Student: What is the target, and where does the binder sit?

Tutor: It is AseR, a helix-turn-helix transcriptional repressor from Eubacteriales. The binder, an antibody Fv, is modelled against a mostly helical surface rich in basic and polar side chains.

Student: Here is the target sequence: MDYASVLKALGESTRIKIIRLLAYRPMYVCELEFVLEMSQPRISQHLKILKHAGLVNDEKAGQKSIYSLNKNFLQKFLSSFVNFLEQPLAEISGFQKEYDRICNLEGNPDITKCKGNCGSFSK

And here is the starting design: VH: EVQLVQSGAEVKKPGSSVKVSCKASGGTFNDVVDSWVRQAPGQGLEWMGAIIPVYGIPNYAQKFQGRVTITADESTSTAYMELSSLRSEDTAVYYCARDEDLRLSIHYWGQGTLVTVSS VL: NFMLTQPHSVSESPGKTVTISCTRSSGSIRSSGVQWYQQRPGSAPTTVIYENKKRASGVPDRFSGSIDSSSNSASLTISGLKTEDEADYYCQSADGSSSILVFGGGTKLTVL

Predicted starting complex, target first:
């Protein structure tokens, strides 16, 4: 799961508003233009980013497209991300070097010097 | 303020390719739209294509589909336009251009790069 | 997809007002938005008006943009004309669904 890619798509206030509106009901681009008071090109570019991330779907309705929230993908993404945060760090593929460095913190004089000034009451 | 600085002028033979670079300084990399626009001598402005660099997806004018490749390198804040199978009618000044807030428009212009295609 | 039509040239005397039109062949010009660019000879273009009527930074308020939805057109109006306003002017609009930009053919403004 590419967490950074999806989070980048969500990490903008207009796109959060679009997601929330599409959770209420599917909408055409012209409806989003009206509701958000934004030009068609800006709305369309936001929708392109959301669609590329898998967060919205579009369907043809005549010559126009109607956009909807991909609820299944969003639910799976959020569950996966929470599990990623709760998984033991040593078990996460791609974090072994970071985990090994964490295990070596106790023996690093630079870290001991940094922390000792903050917790000196124990002396 | 954003500044766009392009690579220098080039002279090319027909059938070859050219790659023009455009380095941005100032501003942000998120939610920008980078466009490439050319202008043949004595002619108007012609849009070639655009990319949203943070998302890496280019879109091209139909006229250039198959000959143009637009890319971006986030780590160096540099966009590139490569035009292949050059012909004499590709002789033009090539501009990089940028806007913010996902506007399909242009707020900042590069200085232009003259590409001359001659046999 | 769509075309933007501008007059080839316009002229007017210093101190007077000129209007340059830009007509879009299909799709709403108001919803799509219109930008205006100025290009002096030998120079890169600069942005004058964006989002129909907003002036870019440093652009004098004698430059203004407007939209006429009934004719599906935009206008750039320059009042108090100065000789330094002599340039080529391009309108530009877009289609968000196809992610394309289109320029008008350009208008040469002569200040006589």
């Amino acid at each position: 799961m590419d967490y950074a890619s999806v989070l980048k798509a969500l990490g903008e206030s207009t796109r959060i508003k679009i997601i929330r509106l599409l959770a209420y009901r599917p909408m055409y681009v012209c409806e989003l233009e009206f509701v958000l008071e934004m030009s068609q090109p800006r709305i369309s570019q936001h929708l392109k980013i959301l669609k590329h991330a898998g967060l919205v779907n579009d369907e043809k309705a005549g010559q126009k497209s109607i956009y909807s929230l991909n609820k299944n993908f969003l639910q799976k993404f959020l569950s996966s991300f929470v599990n990623f945060l709760e998984q033991p760090l040593a078990e996460i593929s791609g974090f072994q070097k970071e985990y090994d460095r964490i295990c070596n913190l106790e023996g690093n004089p630079d870290i001991t010097k940094c922390k000792g000034n903050c917790g000196s009451f124990s002396k | 303020e954003v500044q766009l600085v392009q690579s220098g002028a080039e002279v090319k033979k027909p059938g070859s390719s050219v790659k023009v670079s455009c380095k941005a300084s100032g501003g942000t990399f998120n939610d920008v739209v980078d466009s490439w626009v050319r202008q043949a001598p004595g002619q108007g402005l012609e849009w070639m294509g655009a990319i949203i660099p943070v998302y890496g997806i280019p879109n091209y004018a139909q006229k250039f589909q198959g000959r143009v490749t637009i890319t971006a390198d986030e780590s160096t804040s540099t966009a590139y336009m490569e035009l292949s199978s050059l012909r004499s009618e590709d002789t033009a000044v090539y501009y990089c251009a940028r806007d913010e807030d996902l506007r399909l428009s242009i707020h900042y212009w590069g200085q232009g790069t003259l590409v001359t295609v001659s046999s | 997809n769509f075309m933007l039509t501008q007059p080839h040239s316009v002229s007017e005397s210093p101190g007077k007002t000129v209007t340059i039109s830009c007509t879009r062949s299909s799709g709403s010009i108001r919803s799509s938005g219109v930008q205006w660019y100025q290009q002096r000879p030998g120079s890169a273009p600069t942005t004058v008006i964006y989002e129909n009527k907003k002036r870019a930074s440093g652009v004098p308020d004698r430059f203004s943009g407007s939209i006429d939805s009934s004719s599906n057109s935009a206008s750039l109006t320059i009042s108090g004309l100065k000789t330094e306003d002599e340039a080529d002017y391009y309108c530009q609009s877009a289609d968000g669904s196809s992610s394309i930009l289109v320029f008008g053919g350009g208008t040469k403004l002569t200040v006589l």

Tutor: Every structure and binding effect we discuss is a computational prediction, not a measurement. Binder residues carry VH or VL, numbered sequentially along each chain. Each variant is built on the best design so far, the reference.

Student: VH Leu102 in CDR-H3 rests against target Gln45, His46 and Ile49, and VL Ala94 against target Pro41. How would VH Leu102→Asp + VL Ala94→Met change engagement?

Tutor: It is predicted to weaken engagement greatly, so the reference stays. The binder cannot be placed reliably, leaving no new contacts to read. Burying a charge or crowding Pro41 could be responsible.

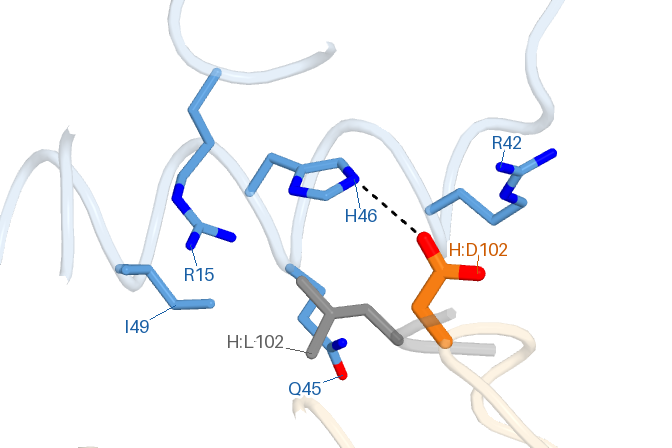
VH Leu102→Asp near target Gln45, His46 and Ile49, with the old side chain gray, the new one orange and target residues blue. The close-ups each come from a single predicted structure, whose polar contacts are dashed; only those that persist from model to model count as bonds in the text.

Student: VH Ile52 in CDR-H2 touches target Ile49. What is the net effect of VH Ile52→Met?

Tutor: A net gain in predicted binding, making this the reference. Methionine keeps Ile49 and also reaches target Gln45, probably because it is longer and more flexible. Elsewhere, VH Asp101 gains a salt bridge to target Arg42, though some backbone hydrogen bonds disappear.

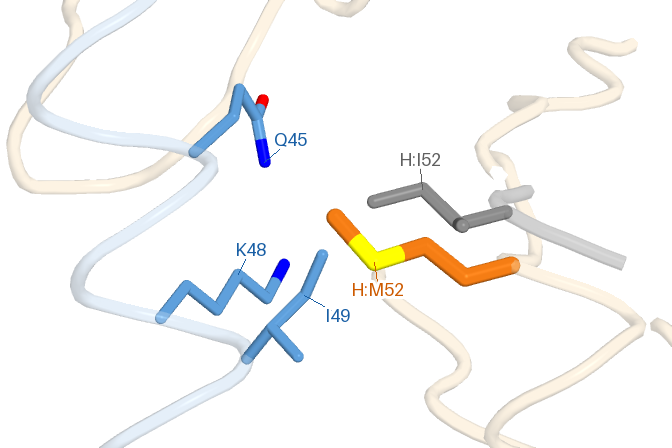
VH Ile52→Met with target Gln45, Lys48 and Ile49.

Student: VH Gly56 has no stable contact, VH Arg103 lies against target Arg42, and VL Ser31 grazes target Gln40 and Pro41. Can VH Gly56→Asp + VH Arg103→Gly + VL Ser31→Arg be regarded as beneficial?

Tutor: Yes, it is predicted to be, and all three carry forward. VL Arg31 forms a salt bridge with target Glu33 and a hydrogen bond with Gln40. VH Asp56 brushes target His52, while VH Gly103 makes no lasting contact. Removing a positive charge beside Arg42 may help, but no mutation can be credited alone.

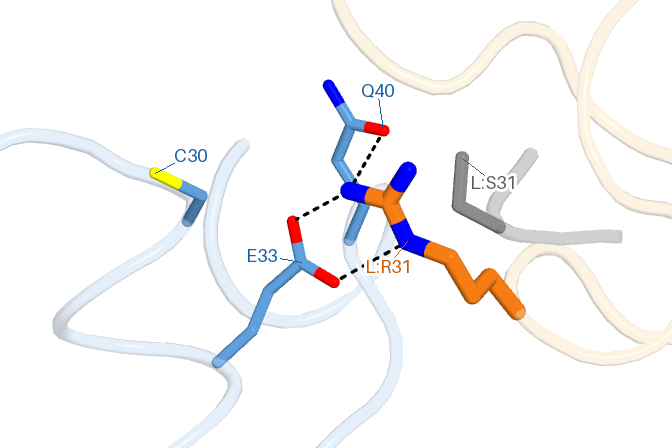
VL Ser31→Arg with target Cys30, Glu33 and Gln40.

Student: VL Gly96 in CDR-L3 hydrogen-bonds through its backbone to target Ser44. I only have budget for improvements. Does VL Gly96→Ser qualify?

Tutor: It doesn't; predicted binding is flat, so glycine stays. Serine keeps that bond and adds packing against target Gln40 and Pro41, perhaps offset by packing lost at VL Ala94 and VL Ser99.

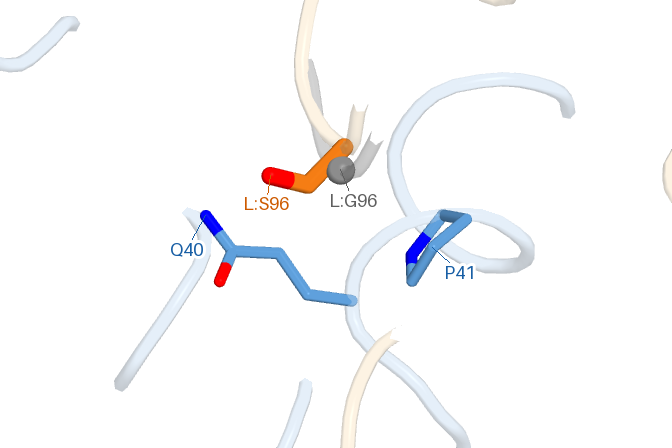
VL Gly96→Ser with target Gln40 and Pro41.

Student: VH Leu102 now contacts target Arg42, Gln45 and His46, while VL Asp95 skims target Pro41. Where does VH Leu102→Phe + VL Asp95→Glu land relative to the reference?

Tutor: Below it in predicted binding, so it is dropped. Phenylalanine also reaches target Ile49, and the glutamate remains peripheral. However, Gln45 loses its hydrogen bonds to the VH 102 backbone and VL Ser99, and its packing with VH Met52. The larger ring may disturb that cluster.

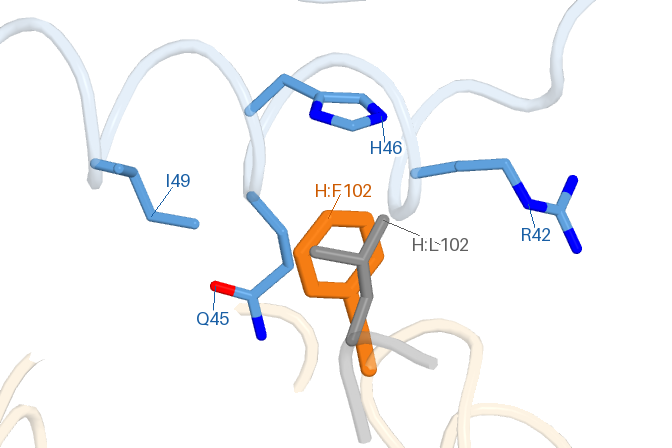
VH Leu102→Phe with target Arg42, Gln45, His46 and Ile49.

Student: VH Tyr55 lies against target Lys8 and Ile49 and hydrogen-bonds to target Arg15; VL Ser98 just reaches target Lys48. How would VH Tyr55→Glu + VL Ser98→Tyr change engagement?

Tutor: It sharply weakens modelled engagement, and neither mutation is kept. The binder shifts, with VH Glu55 touching only target His52. VL Tyr98 meets target Gln40, Pro41, Ser44 and Gln45, but those additions apparently cannot replace the original tyrosine's ring and hydroxyl.

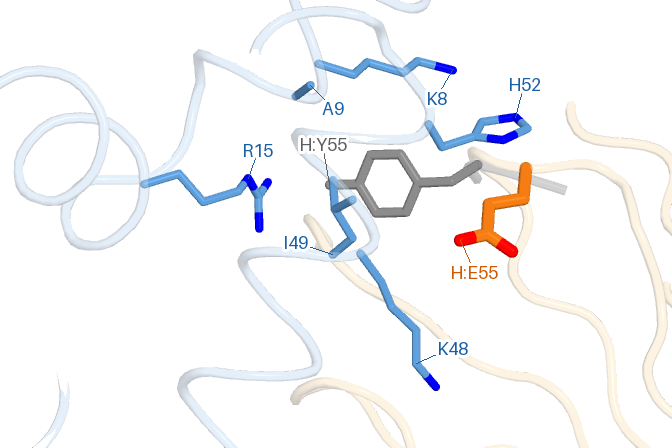
VH Tyr55→Glu with target Lys8, Arg15, Ile49 and His52.

Student: VL Ser32 in CDR-L1 lightly touches target Pro41. What is the net effect of VL Ser32→Asn?

Tutor: No net effect is predicted, so serine remains. Asparagine makes the same glancing contact, apparently finding no partner for its amide.

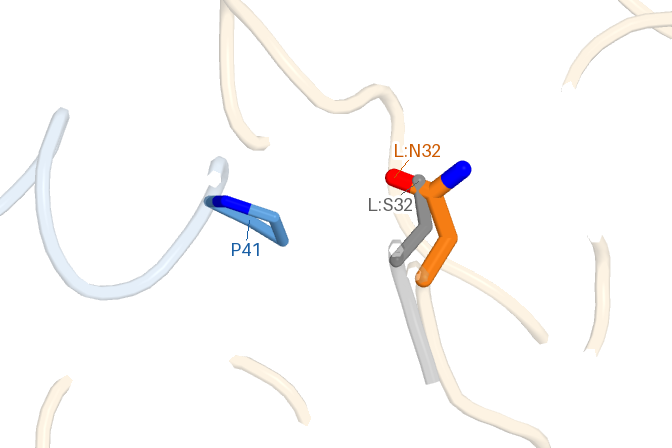
VL Ser32→Asn with target Pro41.

Student: VL Arg31 bonds with target Glu33 and Gln40, and VL Ser98 grazes target Lys48. Is VL Arg31→Tyr + VL Ser98→Asp beneficial?

Tutor: No, it is predicted to be inconsequential, and the reference holds. Tyrosine only brushes target Ser39 and Pro41, and aspartate hardly reaches Lys48. The salt bridge may therefore be dispensable, unless the added negative charge compensates for its loss.

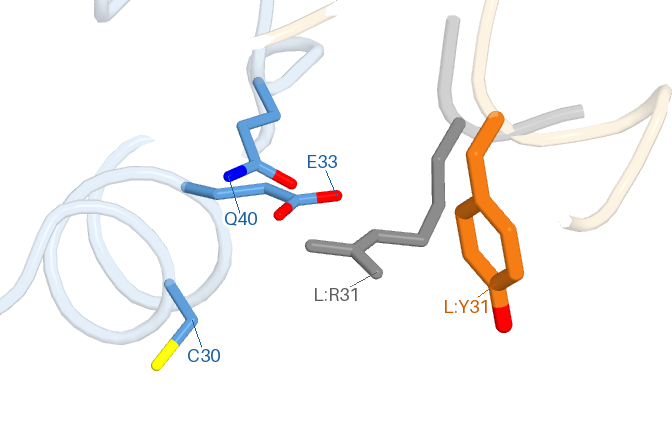
VL Arg31→Tyr with target Cys30, Glu33 and Gln40.

Student: VL Lys53 in CDR-L2 has no persistent target contact. Does VL Lys53→Asn qualify for my budget?

Tutor: It doesn't; computed binding is level, and lysine stays. Asparagine also lacks a partner, which probably explains the indifference.

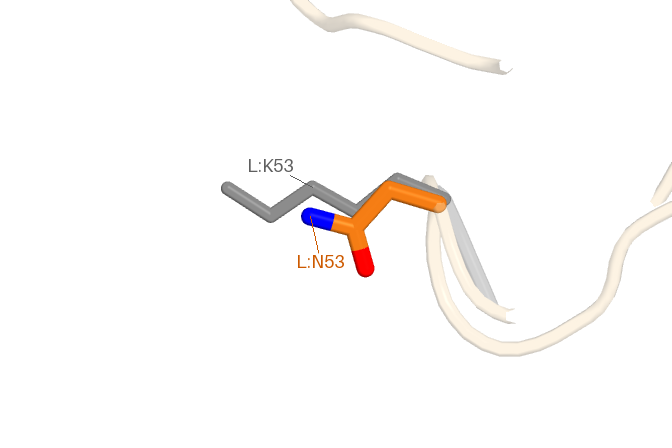
VL Lys53→Asn, with no target residue near enough to draw.

Student: VH Tyr55 meets target Lys8, Arg15 and Ile49, while VL Ser99 hydrogen-bonds to target Gln45 and the Pro41 backbone. Where does VH Tyr55→Trp + VL Ser99→Asn land?

Tutor: Below the reference in the predictions, so it is set aside. Asparagine preserves serine's hydrogen bonds. Tryptophan keeps the packing and adds target His52, but loses the Arg15 bond, while neighbouring CDR-H2 residues lose contacts. A bulkier ring without the hydroxyl may fit less well.

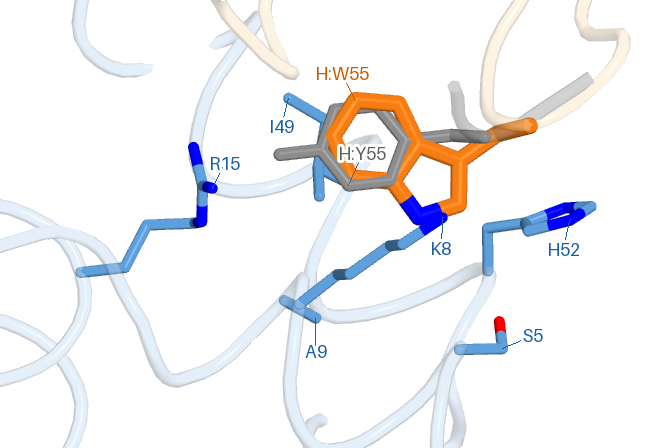
VH Tyr55→Trp with target Lys8, Arg15, Ile49 and His52.

Student: VH Asn30 has no regular partner, VL Ser32 skims target Pro41, and VL Ser99 has those same hydrogen bonds. How would VH Asn30→Asp + VL Ser32→Glu + VL Ser99→Phe change engagement?

Tutor: Predicted engagement weakens greatly, and the reference stands. Neither new acid makes a firm contact. Phenylalanine touches target Gln45, but its ring cannot replace serine's hydrogen bonds, and VL Gly96 loses its bond to target Ser44. Disrupting this polar network is a plausible cause.

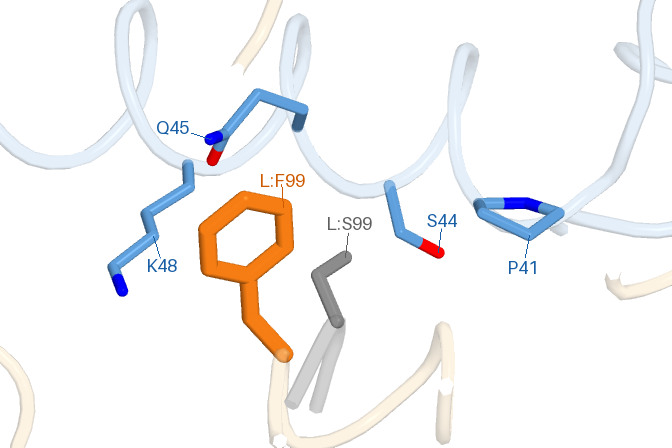
VL Ser99→Phe with target Pro41, Ser44, Gln45 and Lys48.

Student: VH Val54 touches target Lys8, VH Asp101 pairs with target Arg42, and VL Gly96 bonds to target Ser44. What is the net effect of VH Val54→Asp + VH Asp101→Tyr + VL Gly96→His?

Tutor: A large net loss in predicted binding, so none is kept. VH Asp54 trades packing for a backbone hydrogen bond to Lys8, tyrosine only grazes Arg42, and histidine leans on target Pro41 without the Ser44 bond. Losing the salt bridge may contribute, though the effects cannot be separated.

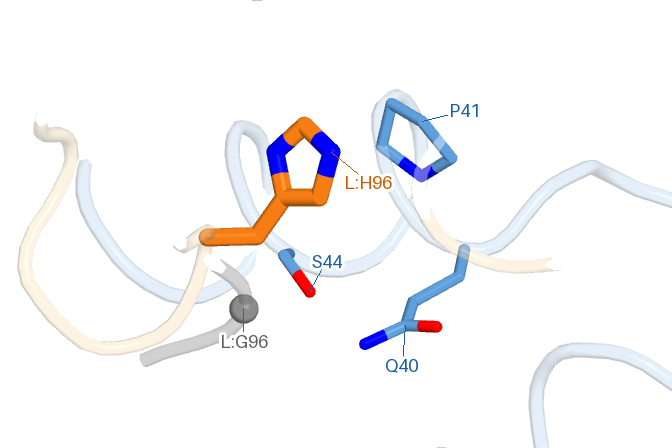
VL Gly96→His with target Gln40, Pro41 and Ser44, the old binder overlaid on the new pose.

Student: VH Val33 in CDR-H1 has no settled contact, and VH Val54 rests against target Lys8. Can VH Val33→Glu + VH Val54→Phe be regarded as beneficial?

Tutor: Yes, the predicted benefit is large, and this becomes the reference. VH Glu33 hydrogen-bonds to target Gln45, while VH Phe54 packs against Lys8 and bonds to it through the backbone. VL Glu51 also gains a salt bridge to target Arg42, and VL Ser32 a hydrogen bond to target Gln40. Longer polar reach and a broader packing surface may both contribute.

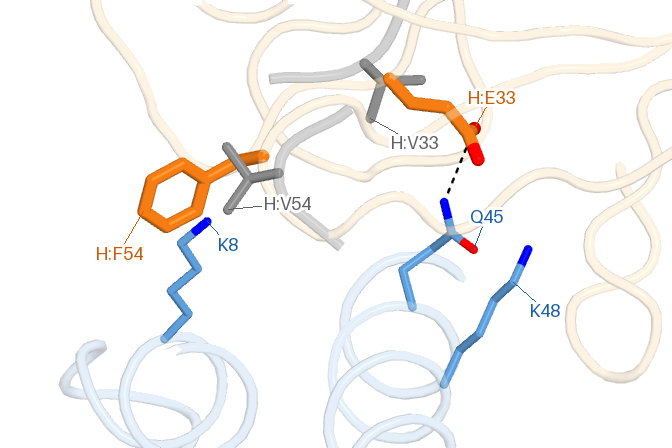
VH Val33→Glu + VH Val54→Phe with target Lys8, Gln45 and Lys48.

Student: VH Glu33 now bonds to target Gln45, and VH Tyr55 still meets target Lys8, Arg15 and Ile49. Does VH Glu33→Thr + VH Tyr55→Met earn a place in my budget?

Tutor: It doesn't; predicted binding falls steeply, so the reference stays. Threonine seems too short to reach Gln45. Methionine touches target Ile49 and His52 but gives up Lys8 and Arg15, and the binder shifts. Either loss could matter.

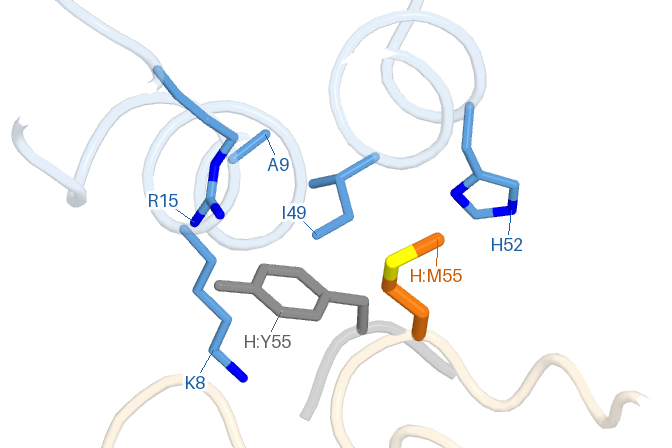
VH Tyr55→Met with target Lys8, Arg15, Ile49 and His52.

Student: VH Asp56 only brushes target His52. Where does VH Asp56→Leu land?

Tutor: Below the reference in computed binding, so aspartate stays. Leucine touches His52 just as lightly, and the contacts do not explain the decline.

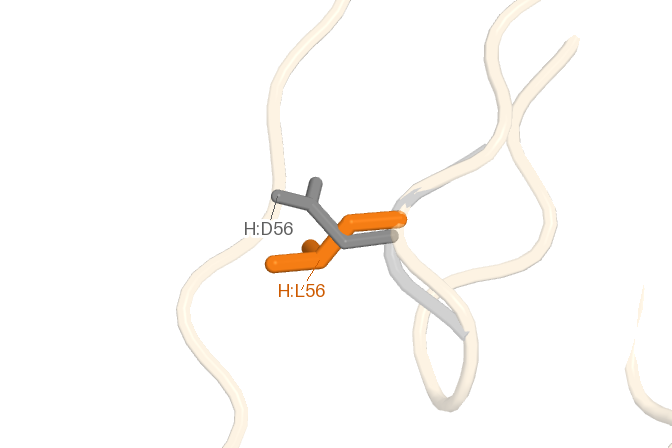
VH Asp56→Leu, with no target residue near enough to draw.

Student: VH Leu102 now sits against target Gln45. How would VH Leu102→Asn change engagement?

Tutor: It weakens predicted engagement, so leucine is retained. Asparagine keeps the contact and even adds a hydrogen bond to Gln45. That bond may not repay the cost of stripping water from a polar amide.

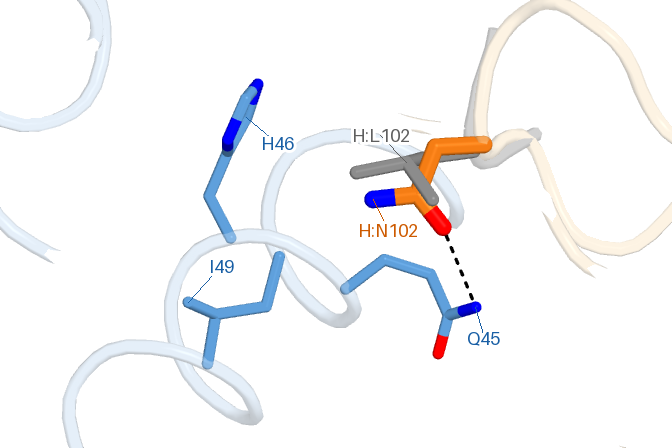
VH Leu102→Asn with target Gln45, His46 and Ile49.

Student: VH Phe54 meets target Lys8 through packing and a backbone hydrogen bond. What is the net effect of VH Phe54→His?

Tutor: No net effect on predicted binding, and phenylalanine stays. Histidine preserves both interactions, suggesting that either flat ring can lie along the lysine.

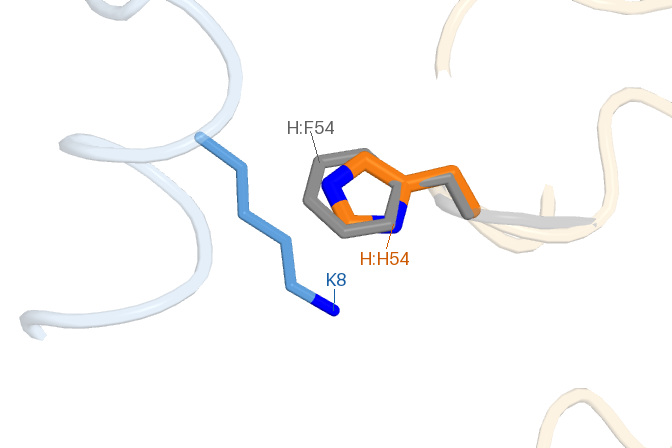
VH Phe54→His with target Lys8.

Student: Which design is best overall?

Tutor: The one carrying VH Val33→Glu + VH Ile52→Met + VH Val54→Phe + VH Gly56→Asp + VH Arg103→Gly + VL Ser31→Arg, predicted to bind far better than the start. Its sequence is: VH: EVQLVQSGAEVKKPGSSVKVSCKASGGTFNDVEDSWVRQAPGQGLEWMGAIMPFYDIPNYAQKFQGRVTITADESTSTAYMELSSLRSEDTAVYYCARDEDLGLSIHYWGQGTLVTVSS VL: NFMLTQPHSVSESPGKTVTISCTRSSGSIRRSGVQWYQQRPGSAPTTVIYENKKRASGVPDRFSGSIDSSSNSASLTISGLKTEDEADYYCQSADGSSSILVFGGGTKLTVL

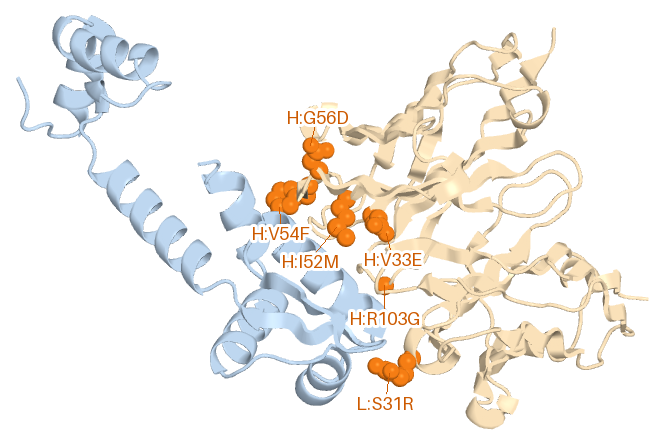
The whole final complex, with the target pale blue, the binder pale orange and side chains that differ from the start as orange spheres.

Student: So what does this target want from a binder?

Tutor: The predictions favor CDR-H2 packing across target Lys8 and Ile49, with flexible methionine at VH 52, a ring at VH 54, and tyrosine at VH 55, which also bonds to target Arg15. Around target Gln45, they favor leucine at VH 102 alongside hydrogen-bonding partners, VH Glu33 and the small VL Ser99.

Acidic residues complement the target's arginines: VH Asp31 pairs with Arg15, and VH Asp101 and VL Glu51 with Arg42. Aspartate is also preferred to leucine at VH 56, for unclear reasons, while the VL Arg31 salt bridge looks less essential.

The predictions disfavor polar or bulkier replacements for VH Leu102, and variants that replace VH Tyr55, VH Asp101 or VL Ser99, though much of that evidence comes from combined mutations. They favor preserving the fit around target Lys8, Arg15 and Gln45 over simply adding contacts.